Q: The target is profilin from Branchiostoma, with this sequence: MSWQQYVDQHLVATQCVTMAAICGLDGSIWAKSNGLELSQDEVATLARSFSKDEVLAANGIRIGGTKYIYLSGDDKLIRGKKDRQGVHIVKTKTAMVMALYAEPILPEQCAVVVEKLGDWLIQNDL

The starting design is an 86-residue minibinder: MNISEEEQLEIFEEVAKEAYELFSKEYNVKDFEEFERLFRINMMDVNALLAKHVKRRGLDFSKKELAELLMENTEAILDSYAKILQ

Computed backbone of the complex, before any changes:
């Protein structure tokens, strides 16, 4: 079972996200969909930002150099938006599951897919 | 893993059929494409069905082995049910 299979078959193939990635909490990128720009520095910053509401509100969420406005989150969740696009990020024991969405995909469609994969990883001690 | 190819196919068909029945209780499963999408989203539910069918046949899979069986065979399980519908 590869991380690329998770991204391709259980995130992108659902048609509820436009792009996706699964990353380690140290900033490493384990898999990502084609065309998603994402740096190790951006991943590491996000991994440190869960529950940091004031920091996320001030600095936003940066993915591929693009800034998303922080909407909400907690110790396992970060949500952001830019225009008619958004990002949903969940943290597991070892990883972050990240997805972008855009119209006509609804935020809750993306959330369900990302969160269910996160739950599956947690159930399997990942 | 000591599953014959024929036994594996039987398990996959049963899992797919039960997944379809399960999803149809909560969702409007209009076609195979929607079933396939729900199947890929709801891995925990499908894995529970897979666990039930392997256990019923006296097969001893660890939690990790079951997850691997599901994830490596998602396409095969979906394909087995698509063939039944034809």
């Amino acid at each position: 079972m590869s991380w690329q299979q998770y991204v391709d078959q259980h995130l992108v193939a659902t048609q509820c996200v436009t792009m996706a990635a699964i990353c380690g909490l140290d900033g490493s990128i384990w898999a990502k969909s084609n065309g998603l720009e994402l740096s190790q520095d951006e991943v590491a910053t996000l991994a440190r930002s869960f529950s940091k509401d004031e920091v996320l509100a001030a600095n936003g969420i940066r993915i591929g150099g693009t800034k998303y406005i922080y909407l909400s989150g907690d110790d396992k969740l970060i949500r952001g938006k830019k225009d008619r696009q958004g990002v949903h990020i969940v943290k597991t024991k070892t990883a972050m599951v990240m997805a972008l969405y855009a119209e006509p995909i609804l935020p809750e469609q993306c959330a369900v897919v990302v969160e269910k994969l996160g739950d599956w990883l947690i159930q399997n001690d990942l | 893993m000591n599953i014959s190819e024929e036994e594996q196919l039987e398990i996959f068909e049963e899992v797919a059929k039960e997944a379809y029945e399960l999803f149809s209780k909560e969702y409007n499963v209009k076609d195979f494409e929607e079933f396939e999408r729900l199947f890929r989203i709801n891995m925990m539910d499908v894995n529970a069905l897979l666990a039930k069918h392997v256990k019923r046949r006296g097969l001893d899979f660890s939690k990790k082995e079951l997850a691997e069986l599901l994830m490596e065979n998602t396409e095969a399980i979906l394909d087995s049910y698509a063939k039944i519908l034809q």

Where do they meet?

A: Mostly on target helices, which present Tyr6, Gln9, His10, Ala13 and Thr14 along with Val113, Lys116, Leu117, Trp120 and Gln123. The binder faces them with helices 2, 3 and 4. All structures and binding effects here are model predictions, with nothing measured. Each step alters the reference, meaning the best design so far.

Q: Binder Leu22, in helix 1, has no lasting contact with the target. Does changing Leu22 to Ile reduce affinity?

A: No, predicted affinity rises, and this becomes the reference. Ile22 is also off the interface, but binder Lys63, Thr74 and Glu75 gain contacts with target Gln123, His10 and Gln9, respectively. The effect is presumably indirect.

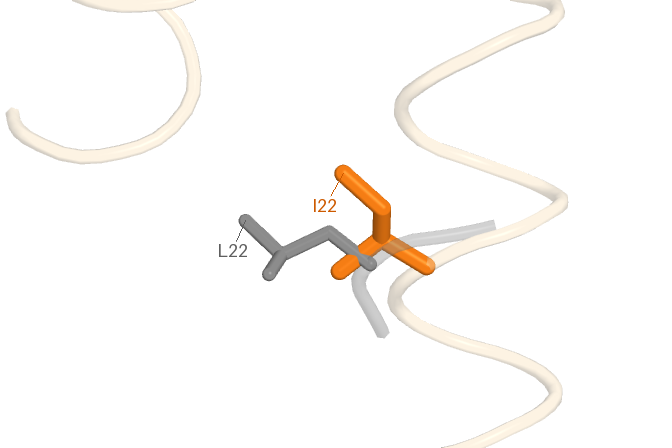
Binder Leu22 to Ile, old side chain gray and new orange, with no target residue (blue in the close-ups) near enough to draw. Only one of the repeated predictions is pictured each time, with dashes for its possible hydrogen bonds; the discussion ignores those that don't recur across predictions.

Q: Met44, in helix 3, lies against the target's Asp119, Trp120 and Gln123. Tighter or looser binding after Met44 to Gly?

A: Looser, by prediction. Gly44 only grazes Trp120 and Gln123. Binder Leu70 settles against Trp120, while Lys63 stops resting on Gln123. In this setting, the lost side chain probably leaves surface poorly covered.

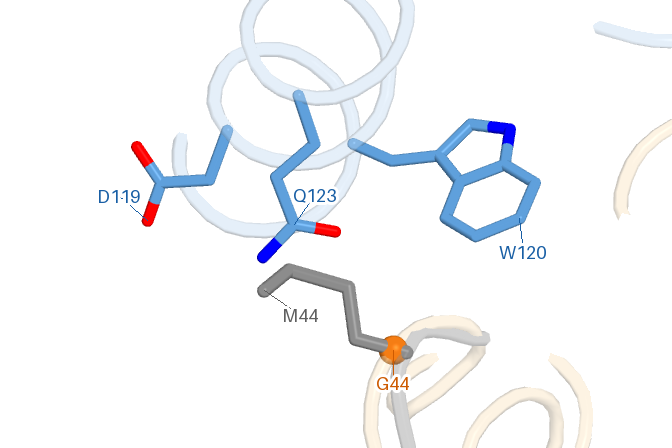
Met44 to Gly beside target Asp119, Trp120 and Gln123.

Q: Leu70, in helix 4, just brushes the target's Trp120. Is the interaction likely to be reinforced by Leu70 to Phe?

A: No, it is likely to be severely undermined. The binder can no longer be placed reliably. The ring may not fit among its present neighbours, but there are no contacts to confirm that.

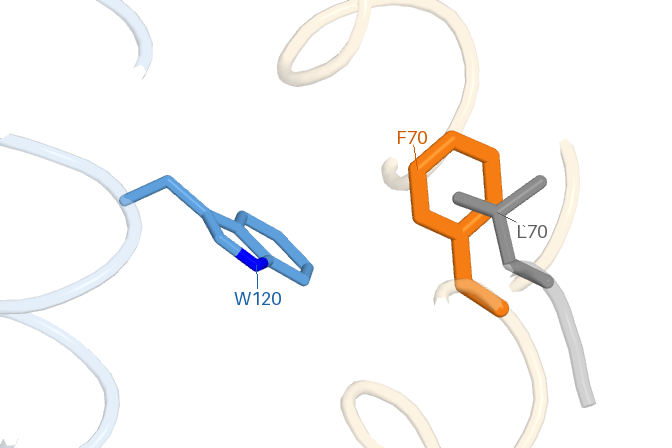
Leu70 to Phe beside target Trp120.

Q: Asn42, in a binder loop, hydrogen-bonds to the target's Lys116. Does Asn42 to Asp reduce affinity?

A: No, predicted affinity holds steady, and the reference stays. Asp42 forms a salt bridge with Lys116. Pairing charges may gain little here because both must give up some favorable contact with water.

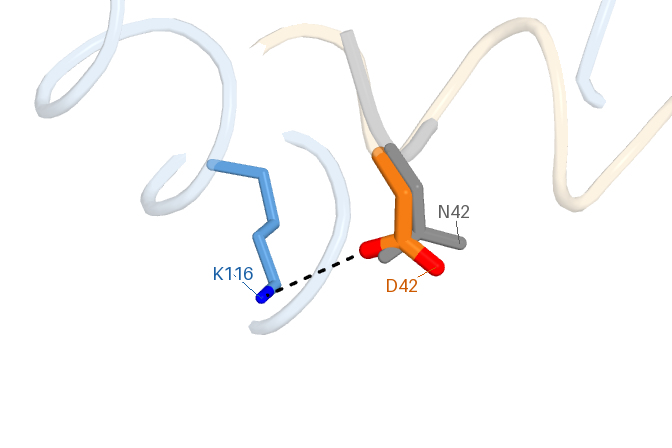
Asn42 to Asp beside target Lys116.

Q: Arg37, in helix 2, rests on target Thr14 and hydrogen-bonds to its backbone and to Gln15. Met43, in helix 3, touches target His10, Leu117 and Trp120. Tighter or looser after Arg37 to Tyr with Met43 to Pro?

A: Much looser, the prediction says. Tyr37 lies against Thr14 and Cys16 without the hydrogen bonds, and Pro43 reaches only Trp120. Binder Thr74 gains a hydrogen bond to His10, but Ile41 loses target Val113 and Lys63 stops resting on Gln123. Lost polar bonds, lost nonpolar cover or proline's strain on a helix could each contribute.

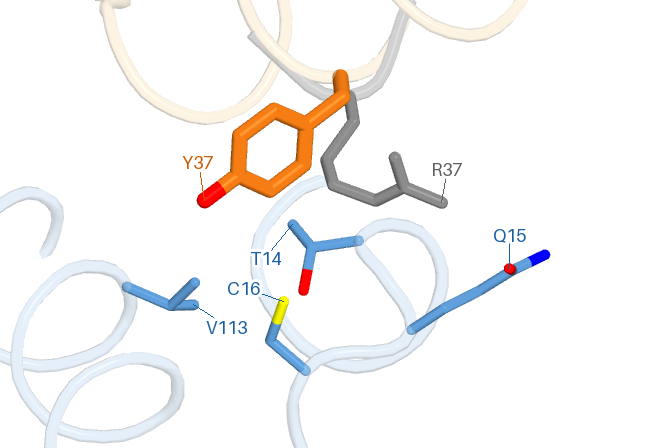
Arg37 to Tyr near target Thr14, Gln15, Cys16 and Val113.

Q: Ile41, in helix 2, sits against the target's Thr14, Val113 and Lys116. Is Ile41 to Val likely to reinforce the interaction?

A: No, it likely undermines it. Val41 touches the same residues, but being a carbon smaller, it probably fills the space less snugly.

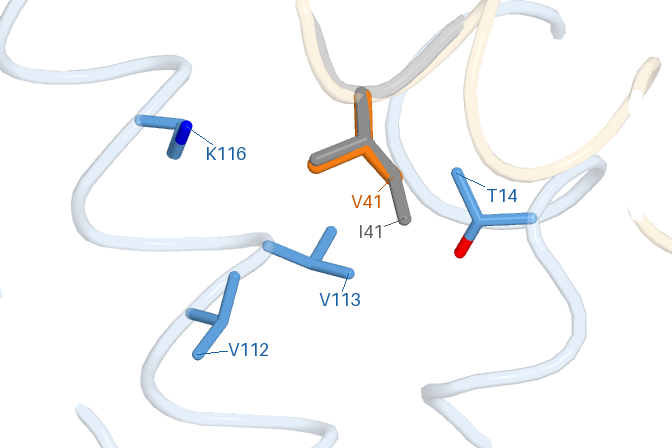
Ile41 to Val among target Thr14, Val112, Val113 and Lys116.

Q: Arg40, in helix 2, hydrogen-bonds to the backbone of target Gln9, bonds through its own backbone to His10, and touches Ala13. Asn42 bonds to target Lys116. In helix 4, Lys63 rests on target Gln123 and bonds to its backbone, and Glu75 touches Gln9. Do Arg40 to Lys, Asn42 to His, Lys63 to Pro and Glu75 to Gly together reduce affinity?

A: Yes, predicted affinity falls sharply, and no dependable binding position emerges. Several hydrogen-bonding groups change at once, and proline and glycine may both destabilize helix 4, so no single change can be blamed.

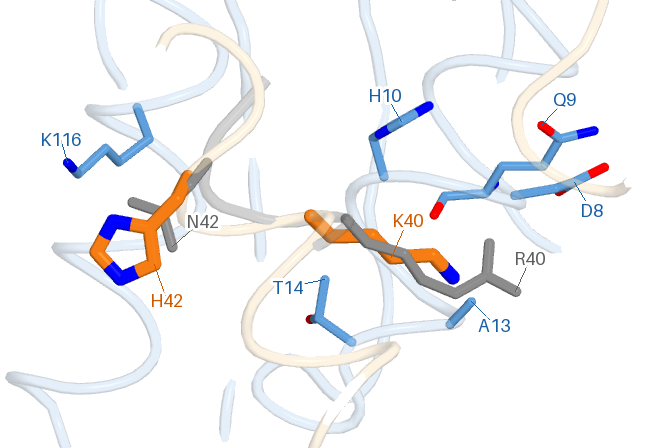
Arg40 to Lys and Asn42 to His, laid onto the earlier design's pose, near target Gln9, His10, Ala13 and Lys116.

Q: Met44 covers target Asp119, Trp120 and Gln123, and its helix 3 neighbour Val46 has no regular target contact. Leu70 brushes target Trp120, and Glu72, also in helix 4, touches target Met1. Tighter or looser after Met44 to Gly, Val46 to Gly, Leu70 to Phe and Glu72 to Asp?

A: Tighter, by prediction, and all four enter the reference. Gly44 and Phe70 only skim Trp120, Gly46 stays clear of the target, and Asp72 keeps touching Met1 while adding a hydrogen bond to its backbone. Binder Met43 gains target Lys116. Arg37 now rests on Gln15 but loses its bond to the Thr14 backbone, and Lys63 stops resting on Gln123.

Gly44 and Phe70 each fare worse alone, so context matters. Perhaps the glycines make room for the ring, but no variant isolates that.

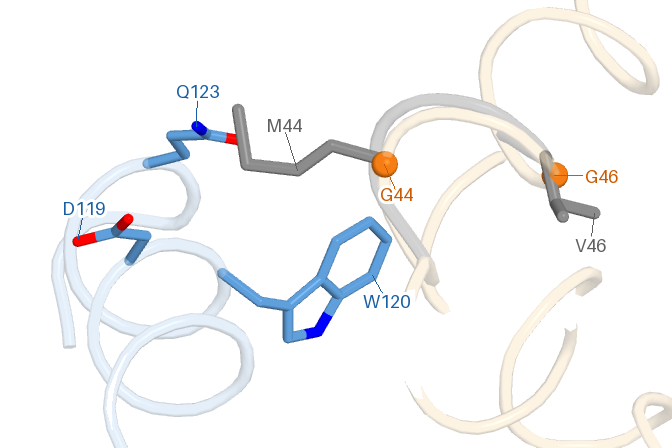
Met44 to Gly and Val46 to Gly near target Asp119, Trp120 and Gln123.

Q: Arg40 engages target Gln9, His10 and Ala13, while Ile41 meets Thr14, Val113 and Lys116. Are Arg40 to Tyr and Ile41 to Pro likely to reinforce the interaction?

A: No, they likely undermine it badly, leaving the binder's placement uncertain. Proline may distort helix 2 just where it meets the target, and tyrosine cannot reproduce arginine's hydrogen bonding.

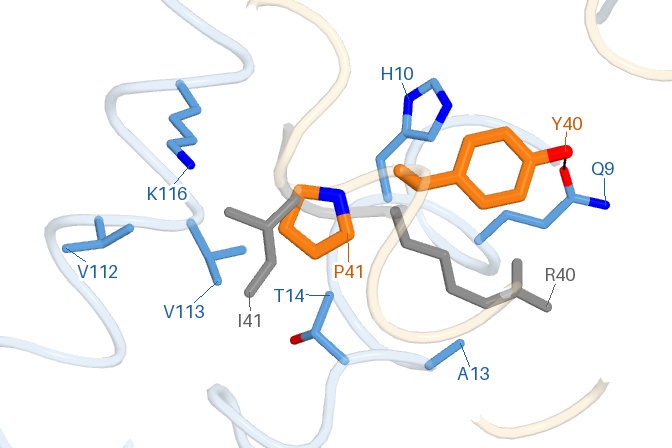
Arg40 to Tyr and Ile41 to Pro near target Gln9, His10, Thr14, Val113 and Lys116.

Q: Arg37 rests on target Thr14 and Gln15, and Arg40 engages Gln9, His10 and Ala13. Asn47, in helix 3, touches target Trp120, and Glu75 touches Gln9. Do Arg37 to Tyr, Arg40 to Tyr, Asn47 to Ser and Glu75 to Met reduce affinity?

A: Yes, predicted affinity drops steeply, with no trustworthy arrangement of the complex. Rigid rings may suit this polar patch less than flexible arginines do, though the other changes could also matter.

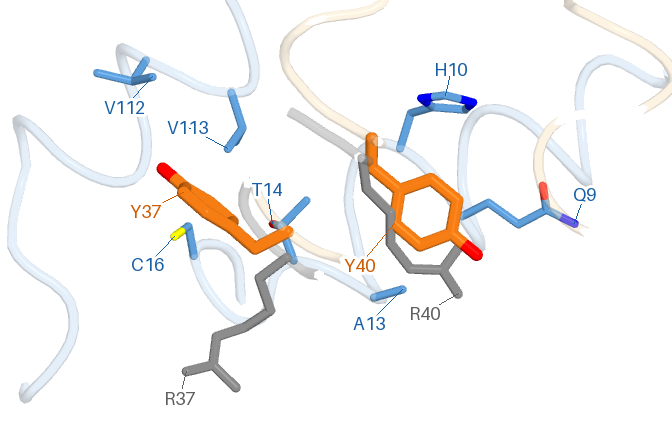
Arg40 to Tyr and Arg37 to Tyr near target Gln9, His10, Ala13, Thr14 and Cys16.

Q: Ser62, in a binder loop, makes no consistent target contact. Tighter or looser after Ser62 to Glu?

A: Neither, really, in the prediction, so Ser62 stays. Glu62 also finds no partner on the target, and its charge probably just faces water.

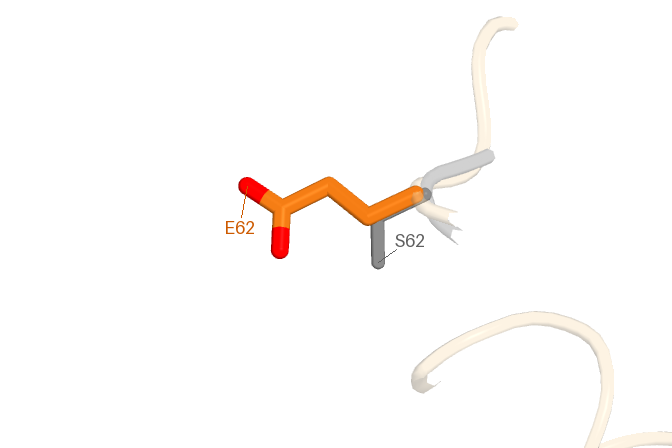
Ser62 to Glu, with no target residue close enough to draw.

Q: Arg40 bonds to target Gln9 and His10 and touches Ala13. Is Arg40 to Tyr, by itself, likely to reinforce the interaction?

A: No, it likely undermines it. Tyr40 lies against Gln9 and His10 and keeps its backbone bond to His10, but the bond to the Gln9 backbone and the Ala13 contact disappear. Binder Ile41, Thr74 and Glu75 also lose target Lys116, His10 and Gln9, respectively. Arginine's long reach to a backbone oxygen seems to help seat the binder.

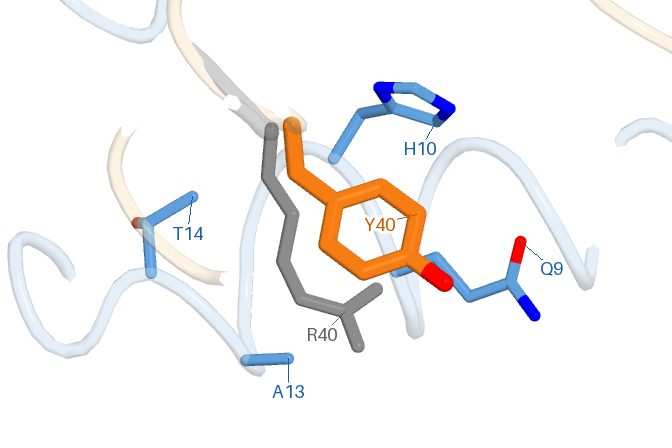
Arg40 to Tyr beside target Gln9, His10, Ala13 and Thr14.

Q: Glu33, in helix 2, has no stable target contact. Arg37 rests on target Thr14 and Gln15, Asn42 bonds to Lys116, and Thr74, in helix 4, touches His10. Do Glu33 to Lys, Arg37 to Met, Asn42 to Asp and Thr74 to Asp reduce affinity?

A: Yes, predicted affinity is far lower, and the binder has no reliable position. Asp42 alone is neutral in an earlier reference, which points tentatively to the others. Burying a charge against His10 could be costly, as could losing Arg37.

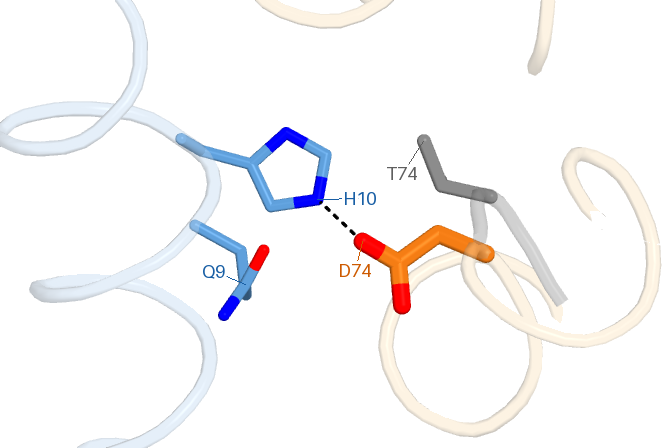
Thr74 to Asp near target Gln9 and His10.

Q: Binder Gln8, in helix 1, has no lasting target contact. Tighter or looser after Gln8 to Lys?

A: Neither, as predicted binding is about the same, and Gln8 stays. Lys8 is likewise away from the target, where swapping polar side chains probably matters little.

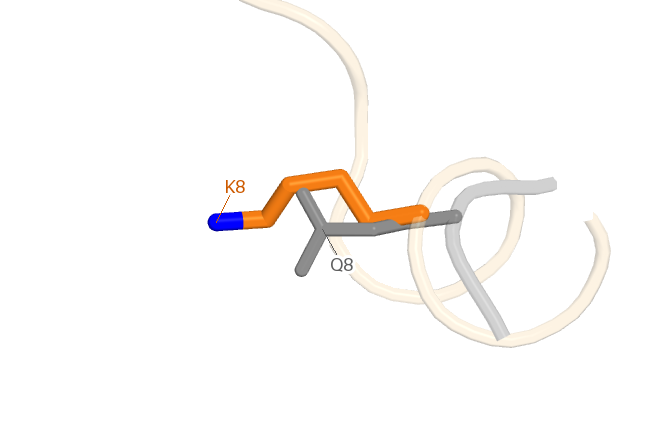
Gln8 to Lys, with no target residue within drawing range.

Q: Ile41 meets target Thr14, Val113 and Lys116, and Lys63 bonds to the backbone of target Gln123. Are Ile41 to Tyr and Lys63 to Gln likely to reinforce the interaction?

A: No, they likely undermine it heavily, and the binder's placement becomes unclear. Tyrosine may be too bulky for isoleucine's niche, and the shorter glutamine may miss Gln123. Their effects cannot be separated.

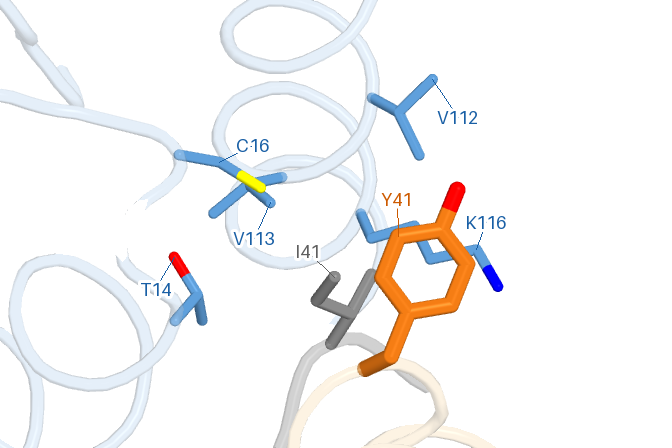
Ile41 to Tyr among target Thr14, Cys16, Val113 and Lys116.

Q: Thr74 touches target His10, while Tyr81, also in helix 4, makes no regular target contact. Do Thr74 to Phe and Tyr81 to Met reduce affinity?

A: No, predicted affinity increases, and both enter the reference. Phe74 lies against His10, and Met81 stays off the interface. Binder Arg37, Arg40 and Met43 lose their contacts with target Gln15, Ala13 and Lys116, respectively. A ring may cover histidine better than threonine does, but Met81 could contribute indirectly.

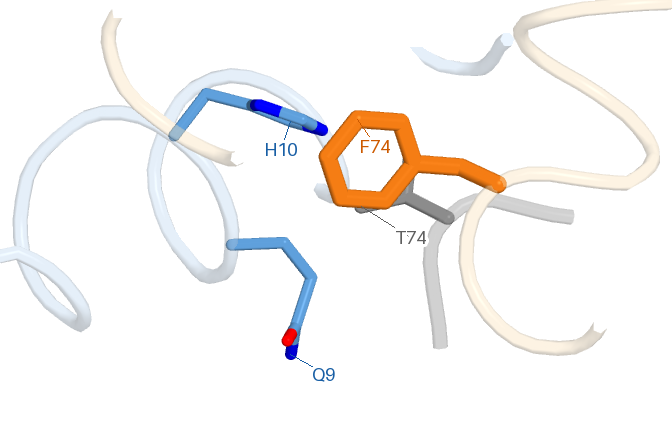
Thr74 to Phe near target Gln9 and His10.

Q: Which design is best overall?

A: That one, with a confidently modelled interface and far better predicted binding than the start. It carries Ile22, Gly44, Gly46, Phe70, Asp72, Phe74 and Met81: MNISEEEQLEIFEEVAKEAYEIFSKEYNVKDFEEFERLFRINMGDGNALLAKHVKRRGLDFSKKELAELFMDNFEAILDSMAKILQ

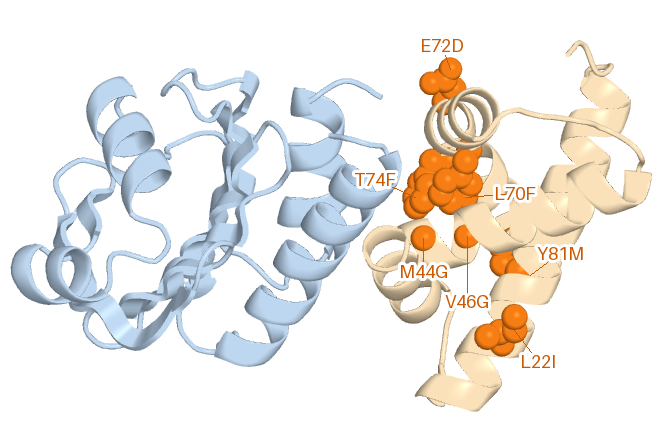
The final complex, target pale blue and binder pale orange, with side chains that differ from the start as orange spheres.

Q: What does this target want from a binder?

A: The predictions favor largely nonpolar cover over the target's Trp120 and His10. Binder Met43 and Met71 span both, also reaching Leu117 and Tyr6, respectively. Asn47, Ala67 and Phe70 surround Trp120, and Phe74 meets His10. Against target Thr14, Val113 and Lys116, they favor isoleucine at binder position 41, where even valine falls short.

Around that core, they favor polar side chains: Arg40 bonding to target Gln9, Asn or Asp at 42 pairing with Lys116, and Lys63 reaching the Gln123 backbone. Arg37 rests on Thr14, though its replacements, like those of Lys63, appear only alongside other changes.

They disfavor tyrosine at 40, and Gly44 or Phe70 introduced alone. Every combination with a proline in a contacting helix, or with Arg37 replaced, also fares poorly, while the polar swaps at 8 and 62 offer no predicted gain.